# Engineering an antibody Fv against a bacteriocin immunity protein

The binder covers a mostly helical surface of a bacteriocin immunity protein from Ligilactobacillus. A long helix near the target's N-terminus presents charged and polar side chains. On one side lies a largely hydrophobic patch, and on the other a charged helix end running into a loop.

Target: MKSRKEIARLANELTQALEQSTDDKVFLKIVAYGKDALDKRQIAPQIIMEKMVTASYEAVLRGKGKIKMSAETLVIVKQMEELSRTRSILPFRRYDPWD

Starting Fv: VH: EVQLQQSGPELVQPGASVKISCKTSGYTKNILIMHWVKQSHGKSLEWIGGIFIAVGLPSYKQSFKDKATLTVDKSSSTAYMELNSLTSEDSAVYYCATEGFGYWGQGTLVTVSA VL: DILLTQSPAILSVSPGERVSFSCRASQSILRYLHWFQQRINGSPRLLIEYADQLASGIPSRFSGSGSGTDFTLTINSVESEDIADYYCQQTYRTRQTFGSGTKLEIK

Co-folded model of the target and the binder:
Amino acid sequence: MKSRKEIARLANELTQALEQSTDDKVFLKIVAYGKDALDKRQIAPQIIMEKMVTASYEAVLRGKGKIKMSAETLVIVKQMEELSRTRSILPFRRYDPWD
Amino acid sequence: EVQLQQSGPELVQPGASVKISCKTSGYTKNILIMHWVKQSHGKSLEWIGGIFIAVGLPSYKQSFKDKATLTVDKSSSTAYMELNSLTSEDSAVYYCATEGFGYWGQGTLVTVSA
Amino acid sequence: DILLTQSPAILSVSPGERVSFSCRASQSILRYLHWFQQRINGSPRLLIEYADQLASGIPSRFSGSGSGTDFTLTINSVESEDIADYYCQQTYRTRQTFGSGTKLEIK
Repeated sequence: MKSRKEIARLANELTQALEQSTDDKVFLKIVAYGKDALDKRQIAPQIIMEKMVTASYEAVLRGKGKIKMSAETLVIVKQMEELSRTRSILPFRRYDPWD
Repeated sequence: EVQLQQSGPELVQPGASVKISCKTSGYTKNILIMHWVKQSHGKSLEWIGGIFIAVGLPSYKQSFKDKATLTVDKSSSTAYMELNSLTSEDSAVYYCATEGFGYWGQGTLVTVSA
Repeated sequence: DILLTQSPAILSVSPGERVSFSCRASQSILRYLHWFQQRINGSPRLLIEYADQLASGIPSRFSGSGSGTDFTLTINSVESEDIADYYCQQTYRTRQTFGSGTKLEIK
């Protein structure tokens, strides 16, 4: 179990790592979403990670083999997926999951 | 609680290499990234790079890409940074830190003698 | 690279006084700004993350504020153990950068 602050810290680190791992414009848009959403503190970090992971896999699928994840990018996306399932304690409050 | 223990101080000649270790204790399964940071005397902190522990995949600040090599030995819970072709500009204290910089090693002084 | 400018370089205050440290970014970094304390011969210690979130184990006399380009660290009643250098750090871009620091003296 991790605190909400620890989960948010990891989410920000993974978002930054994703940015460093890629030059792909679709993935950089996903990064921009993550940075903005995490900064707003209105949505739980796990939900933000889940949305970014979903968008990442959809980008690869819609690219029909033209968009691929490097080994580094894939490791980062898998860590984001793992974090999206990390439990804190109870469902987050809507207005400030970081408190 | 995570604790990071770094190897001891190094006094070396120009042109040599050094390898600094950072041994972790505590919940090492929960460490995602090990960061490395340089602090020259009288100067601020400078990020060198980070390594993703799970697969040993490093990332570097561009200016350190040819200077530093980051590795990890998961069996001993030890991360390493090797600095090559040392010059007096490399004289500094070097730190390891976990993701989010919440836990730091004690620092390793590297002195490159003239 | 994103430049972080800390001012002043030295703060000199009496025990019990309120003190504020300034950090200004060369471009907006949202709230991706963190504060560290470094005592003489010590490692950096995380005080505040994401502009205003108090790190675990840090006394409540420390607080942070700001967003965008202007950020402040505040100690509301300085104690002798607060003698240290204080650094800000941005993580908005992958090329993380630190400020030049502000030294806190008790006098």

Residues are numbered sequentially along each chain. Binder residues carry VH or VL, and all others belong to the target. Every structure and every effect on binding here is a computational judgment, with nothing measured. The starting Fv is the current lead at the outset.

1. The first candidate has histidine in place of VL Tyr32 and asparagine in place of VL Tyr50. Both tyrosines rest against Asn12. VL Tyr32 also hydrogen bonds to Asn12 and the Lys35 backbone, while VL Tyr50 reaches Trp98 and Arg41. Modeling suggests that the binder loses much of its affinity. No reliable pose emerges. The smaller side chains may cover Asn12 poorly, but neither swap can be singled out.

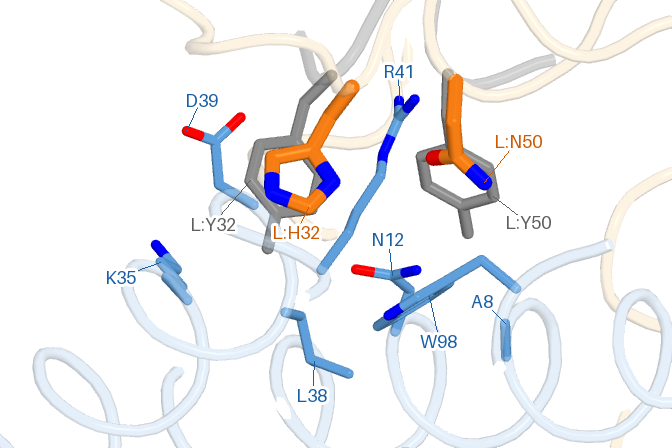
Histidine at VL 32 and asparagine at VL 50 near Asn12, Lys35 and Trp98, with old side chains gray, new ones orange and target residues blue. Only one of the repeated predictions is pictured each time, with dashes for its possible hydrogen bonds; the text counts only contacts that most of the models share.

2. Glycine goes in place of VH Leu57, which leans on Glu72, and phenylalanine in place of VL Arg31, which forms a salt bridge and hydrogen bonds with Asp39 and lies against Arg41. The pair is predicted to compromise affinity severely. The model cannot place this candidate with confidence. Phenylalanine cannot pair with a carboxylate and glycine has no side chain to pack, so either could contribute.

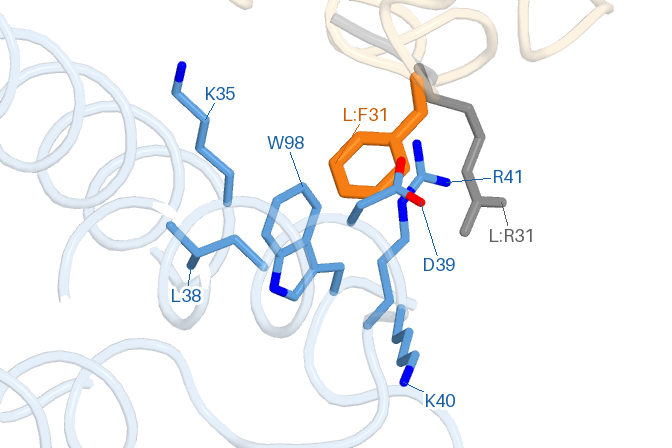
Phenylalanine at VL 31 near Asp39 and Arg41, overlaid on the current lead's pose.

3. The binder is altered by asparagine in place of VL Leu30 and lysine in place of VL Arg31, both of which contact Asp39. Its predicted grip is greatly loosened, and the pose is uncertain. Lysine keeps the positive charge, so charge alone may not suffice without arginine's broad hydrogen-bonding group, although the asparagine could also be responsible.

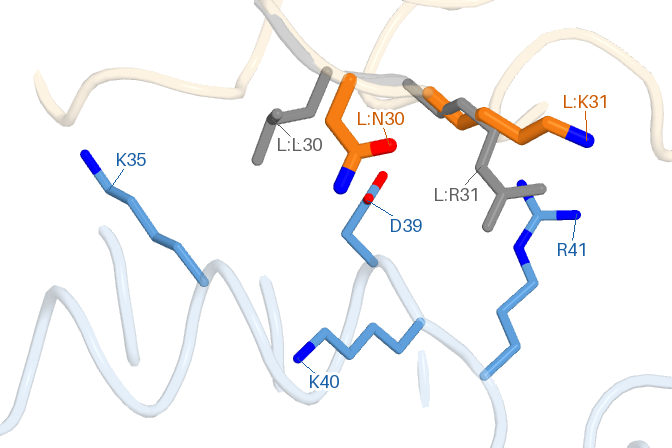
Asparagine at VL 30 and lysine at VL 31 near Asp39 and Arg41, overlaid on the current lead's pose.

4. This candidate carries tryptophan in place of VH Phe52, which sits on Ala17 and Ile76, and tyrosine in place of VL Arg31, the partner of Asp39. Together they are expected to impair binding badly. No dependable complex results. The larger ring may crowd the hydrophobic patch, and tyrosine gives up the salt bridge.

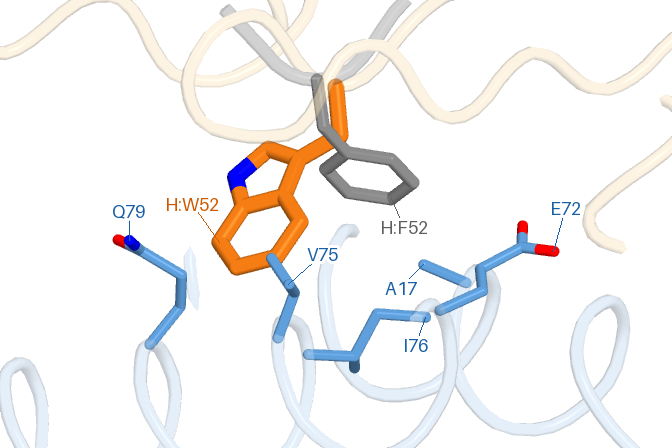
Tryptophan at VH 52 near Ala17 and Ile76, overlaid on the current lead's pose.

5. Alanine goes in place of VH Gly100, whose backbone hydrogen bonds to Glu13. With this swap, predicted binding stays about level, and the current lead is retained. The backbone bond survives and the methyl group meets Arg9, while VH His35 loses its bond to Glu13. There seems to be room for a side chain, but little net reward.

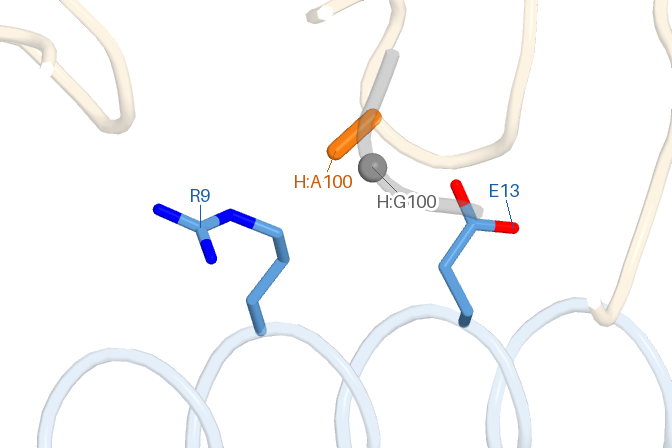
Alanine at VH 100 beside Arg9 and Glu13.

6. Tryptophan goes in place of VL Asp52 and asparagine in place of VL Arg93, which form salt bridges with Arg41 and Glu19, respectively. The binder may well bind far less avidly, the model predicts. It finds no trustworthy pose. Each swap removes a complementary charge, a plausible cost, though their shares cannot be separated.

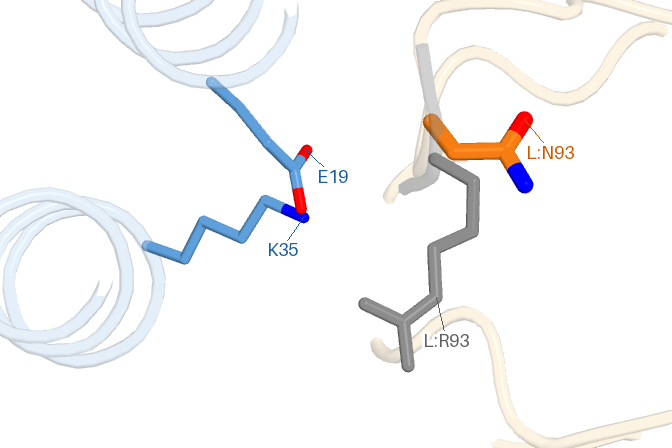
Asparagine at VL 93 near Glu19 and Lys35.

7. Leucine in place of VH Ile33, which only grazes Glu13, accompanies tyrosine in place of VL Arg31, which pairs with Asp39. Modeling suggests a large loss of affinity, with no settled pose. Every candidate lacking this arginine has fared similarly, which points to its importance, although each carries a second swap.

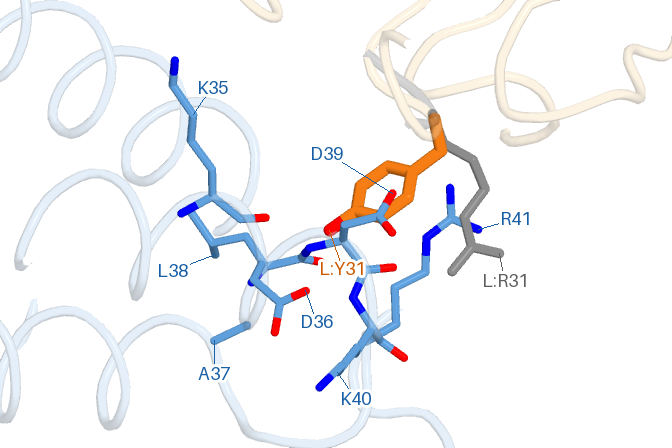
Tyrosine at VL 31 near Asp39 and Arg41, overlaid on the current lead's pose.

8. Isoleucine goes in place of VH Gly100, the backbone partner of Glu13, and glycine in place of VL Leu30, which rests on Asp39. These swaps are predicted to leave affinity essentially intact, and the current lead stays. The pose shifts, and the isoleucine lies against Arg9 and Glu13 while keeping the backbone bond. The glycine scarcely reaches Asp39, but VL Tyr32 now packs there, perhaps compensating.

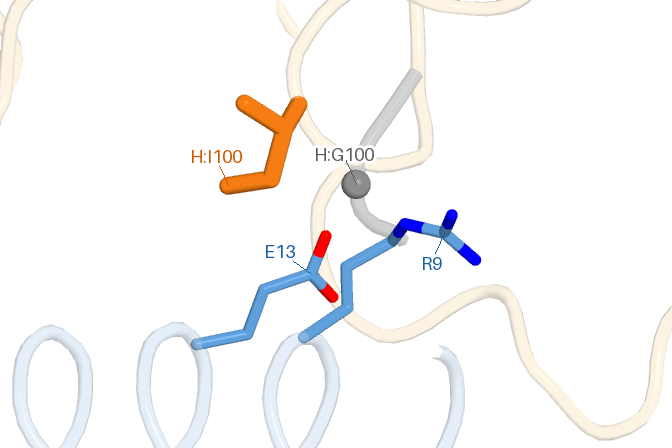
Isoleucine at VH 100 beside Arg9 and Glu13.

9. The binder is altered by threonine in place of VL Tyr32, which packs and hydrogen bonds at Asn12 and Lys35. Its modeled grip is kept much as it was, so the current lead stands. Threonine makes no lasting contact, so the tyrosine appears dispensable despite its close fit. This turns suspicion in candidate 1 toward the loss of VL Tyr50, though histidine may have drawbacks of its own.

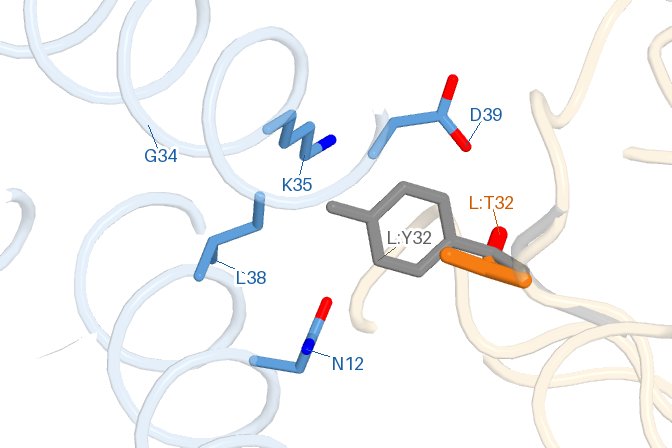
Threonine at VL 32 with Asn12, Lys35 and Asp39.

10. This candidate has aspartate in place of VH Asn30, which brushes Lys2, and threonine in place of VH Gly100, whose backbone bonds to Glu13. The combination probably impairs binding, according to the model. The aspartate gains a salt bridge with Lys2 and the threonine meets Arg9, but the backbone bond disappears. Alanine and isoleucine both kept that bond, so its loss may outweigh the new charge pair.

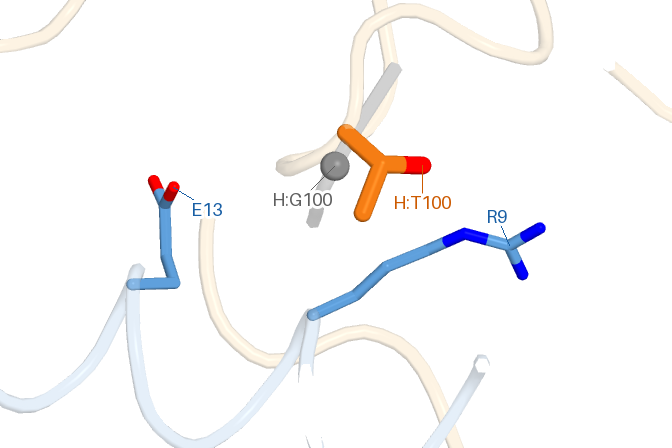
Threonine at VH 100 beside Arg9 and Glu13.

11. Aspartate goes in place of VH Gly100, next to Glu13, and asparagine in place of VL Asp52, the salt-bridge partner of Arg41. With both present, predicted binding falls steeply, and no convincing pose remains. The new carboxylate may repel Glu13, while asparagine removes the charge facing Arg41. Either could account for the result.

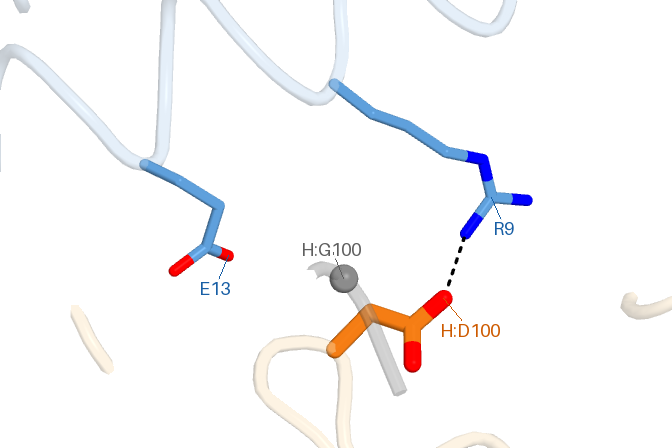
Aspartate at VH 100 near Arg9 and Glu13.

12. Glutamine goes in place of VH Asn30 and asparagine in place of VH Ile33, which lightly touch Lys2 and Glu13, respectively. On this prediction, the binder may well bind far more avidly, and the candidate becomes the current lead. VH Asn33 hydrogen bonds to Glu13, whereas VH Gln30 has no stable contact. Elsewhere, VH Leu57 meets Gln20 and the VL Thr91 backbone bonds to Gln16. An amide plausibly suits a carboxylate better than a hydrocarbon does, but neither swap is tested alone. Both are carried forward.

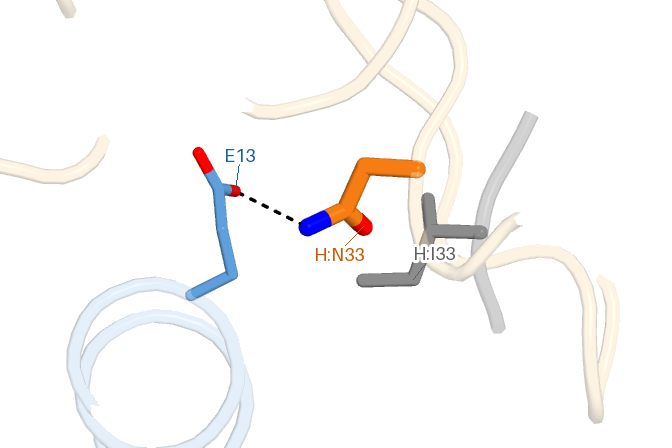
Asparagine at VH 33 beside Glu13.

13. Tyrosine goes in place of VH Asn33, now bonded to Glu13, and methionine in place of VH Val55, which packs against Glu72 and Val75. Modeling suggests that the binder loses a great deal of affinity. Tyrosine only skims Glu13 and Gln20, methionine keeps just Val75, and VL Thr94 loses a hydrogen bond to Glu19. The larger side chains may prevent close seating.

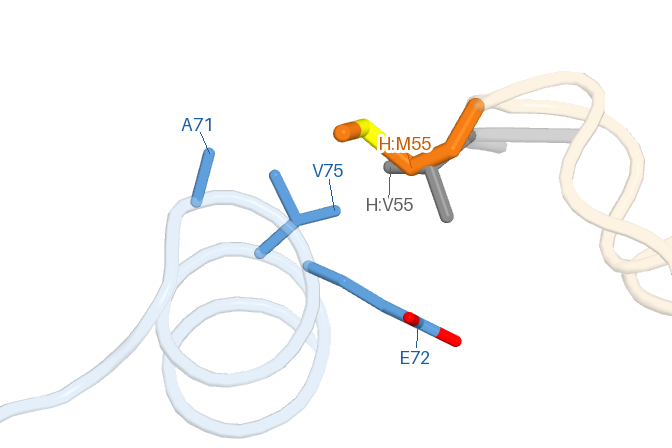
Methionine at VH 55 near Glu72 and Val75.

14. Glutamate goes in place of VH Lys29, which has no persistent target contact. The swap is predicted to compromise affinity. Glutamate makes no lasting contact either, and VH Leu57 slips off Gln20. Glu6 is nearby, so the charge reversal may turn a longer-range attraction into repulsion.

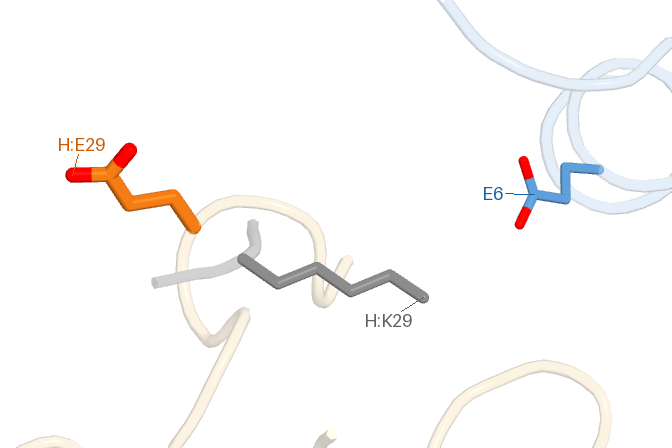
Glutamate at VH 29 near Glu6.

15. The binder is altered by aspartate in place of VH Gly56, which does not steadily touch the target. Its computed grip is sharply loosened. Aspartate also stays clear of the target, while VL Tyr92 loses packing on Lys35 and VL Thr94 on Gln20. Direct contacts do not explain this result. Glycine may permit a backbone shape that positions its neighbors, VH Val55 and VH Leu57.

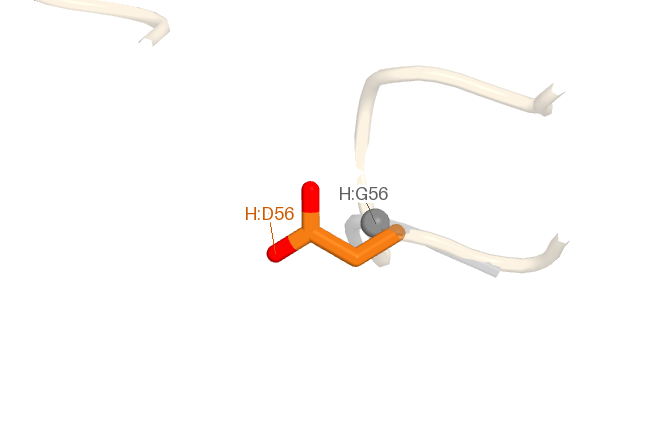
Aspartate at VH 56, with no target residue close enough to draw.

16. Histidine goes in place of VL Gln96, which in the current lead just grazes Gln16. The model indicates that this probably improves binding, and the candidate becomes the current lead. Histidine touches Gln16 just as lightly. Farther away, VH Lys29 meets Glu6, and VH Gln30 rests on Leu10 and bonds to Glu6 through its backbone, while VH Asn33 loses its bond to Glu13. The benefit seems indirect, perhaps a small reseating of the Fv, and evidently does not require that asparagine bond.

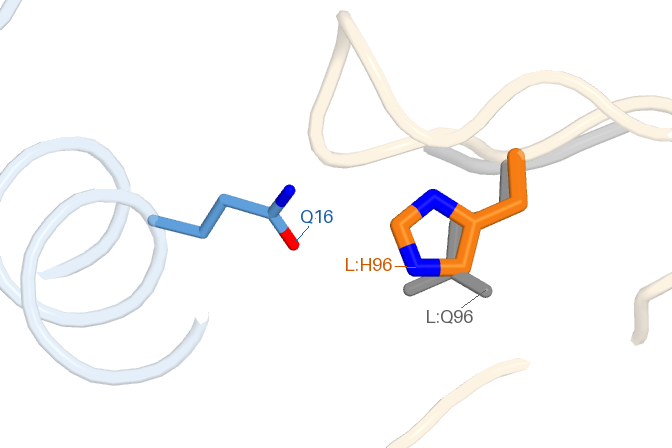
Histidine at VL 96 beside Gln16.

The best design overall is candidate 16, carrying VH Gln30, VH Asn33 and VL His96. It has a confidently modeled interface and is predicted to bind far better than the starting Fv.

Final Fv: VH: EVQLQQSGPELVQPGASVKISCKTSGYTKQILNMHWVKQSHGKSLEWIGGIFIAVGLPSYKQSFKDKATLTVDKSSSTAYMELNSLTSEDSAVYYCATEGFGYWGQGTLVTVSA VL: DILLTQSPAILSVSPGERVSFSCRASQSILRYLHWFQQRINGSPRLLIEYADQLASGIPSRFSGSGSGTDFTLTINSVESEDIADYYCQQTYRTRHTFGSGTKLEIK

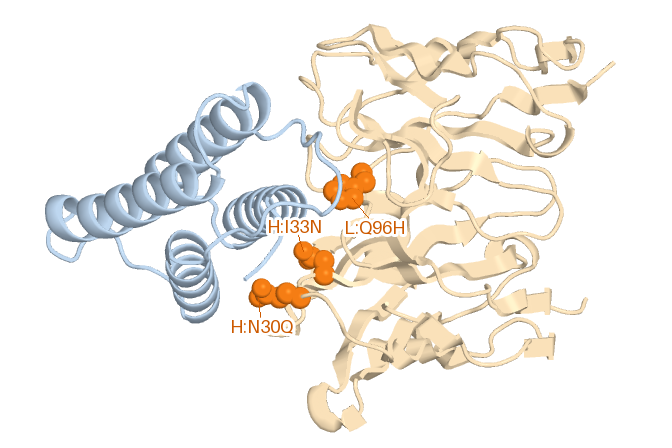
The final complex, with the target pale blue, the binder pale orange and side chains that differ from the start as orange spheres.

The predictions favor complementary charges at the target's helix end and loop: arginine at VL 31 for Asp39 and aspartate at VL 52 for Arg41, with tyrosine at VL 50 against Asn12. This evidence comes from paired swaps. VL Tyr32 and VL Leu30 appear more negotiable.

Across the patch formed by Leu10, Leu14, Ala17, Val75 and Ile76, the favored design keeps hydrophobic VH Leu32, VH Phe52 and VH Val55, with VH Leu57 beside Gln20. Along the long helix, the predictions favor a small or nonpolar residue at VH 100 that preserves the backbone bond to Glu13, amides together at VH 30 and VH 33, and histidine at VL 96.

They argue against acidic residues near Glu6 or Glu13, against replacing VH Gly56 with aspartate and, more tentatively, against larger side chains at VH 33, VH 52 or VH 55.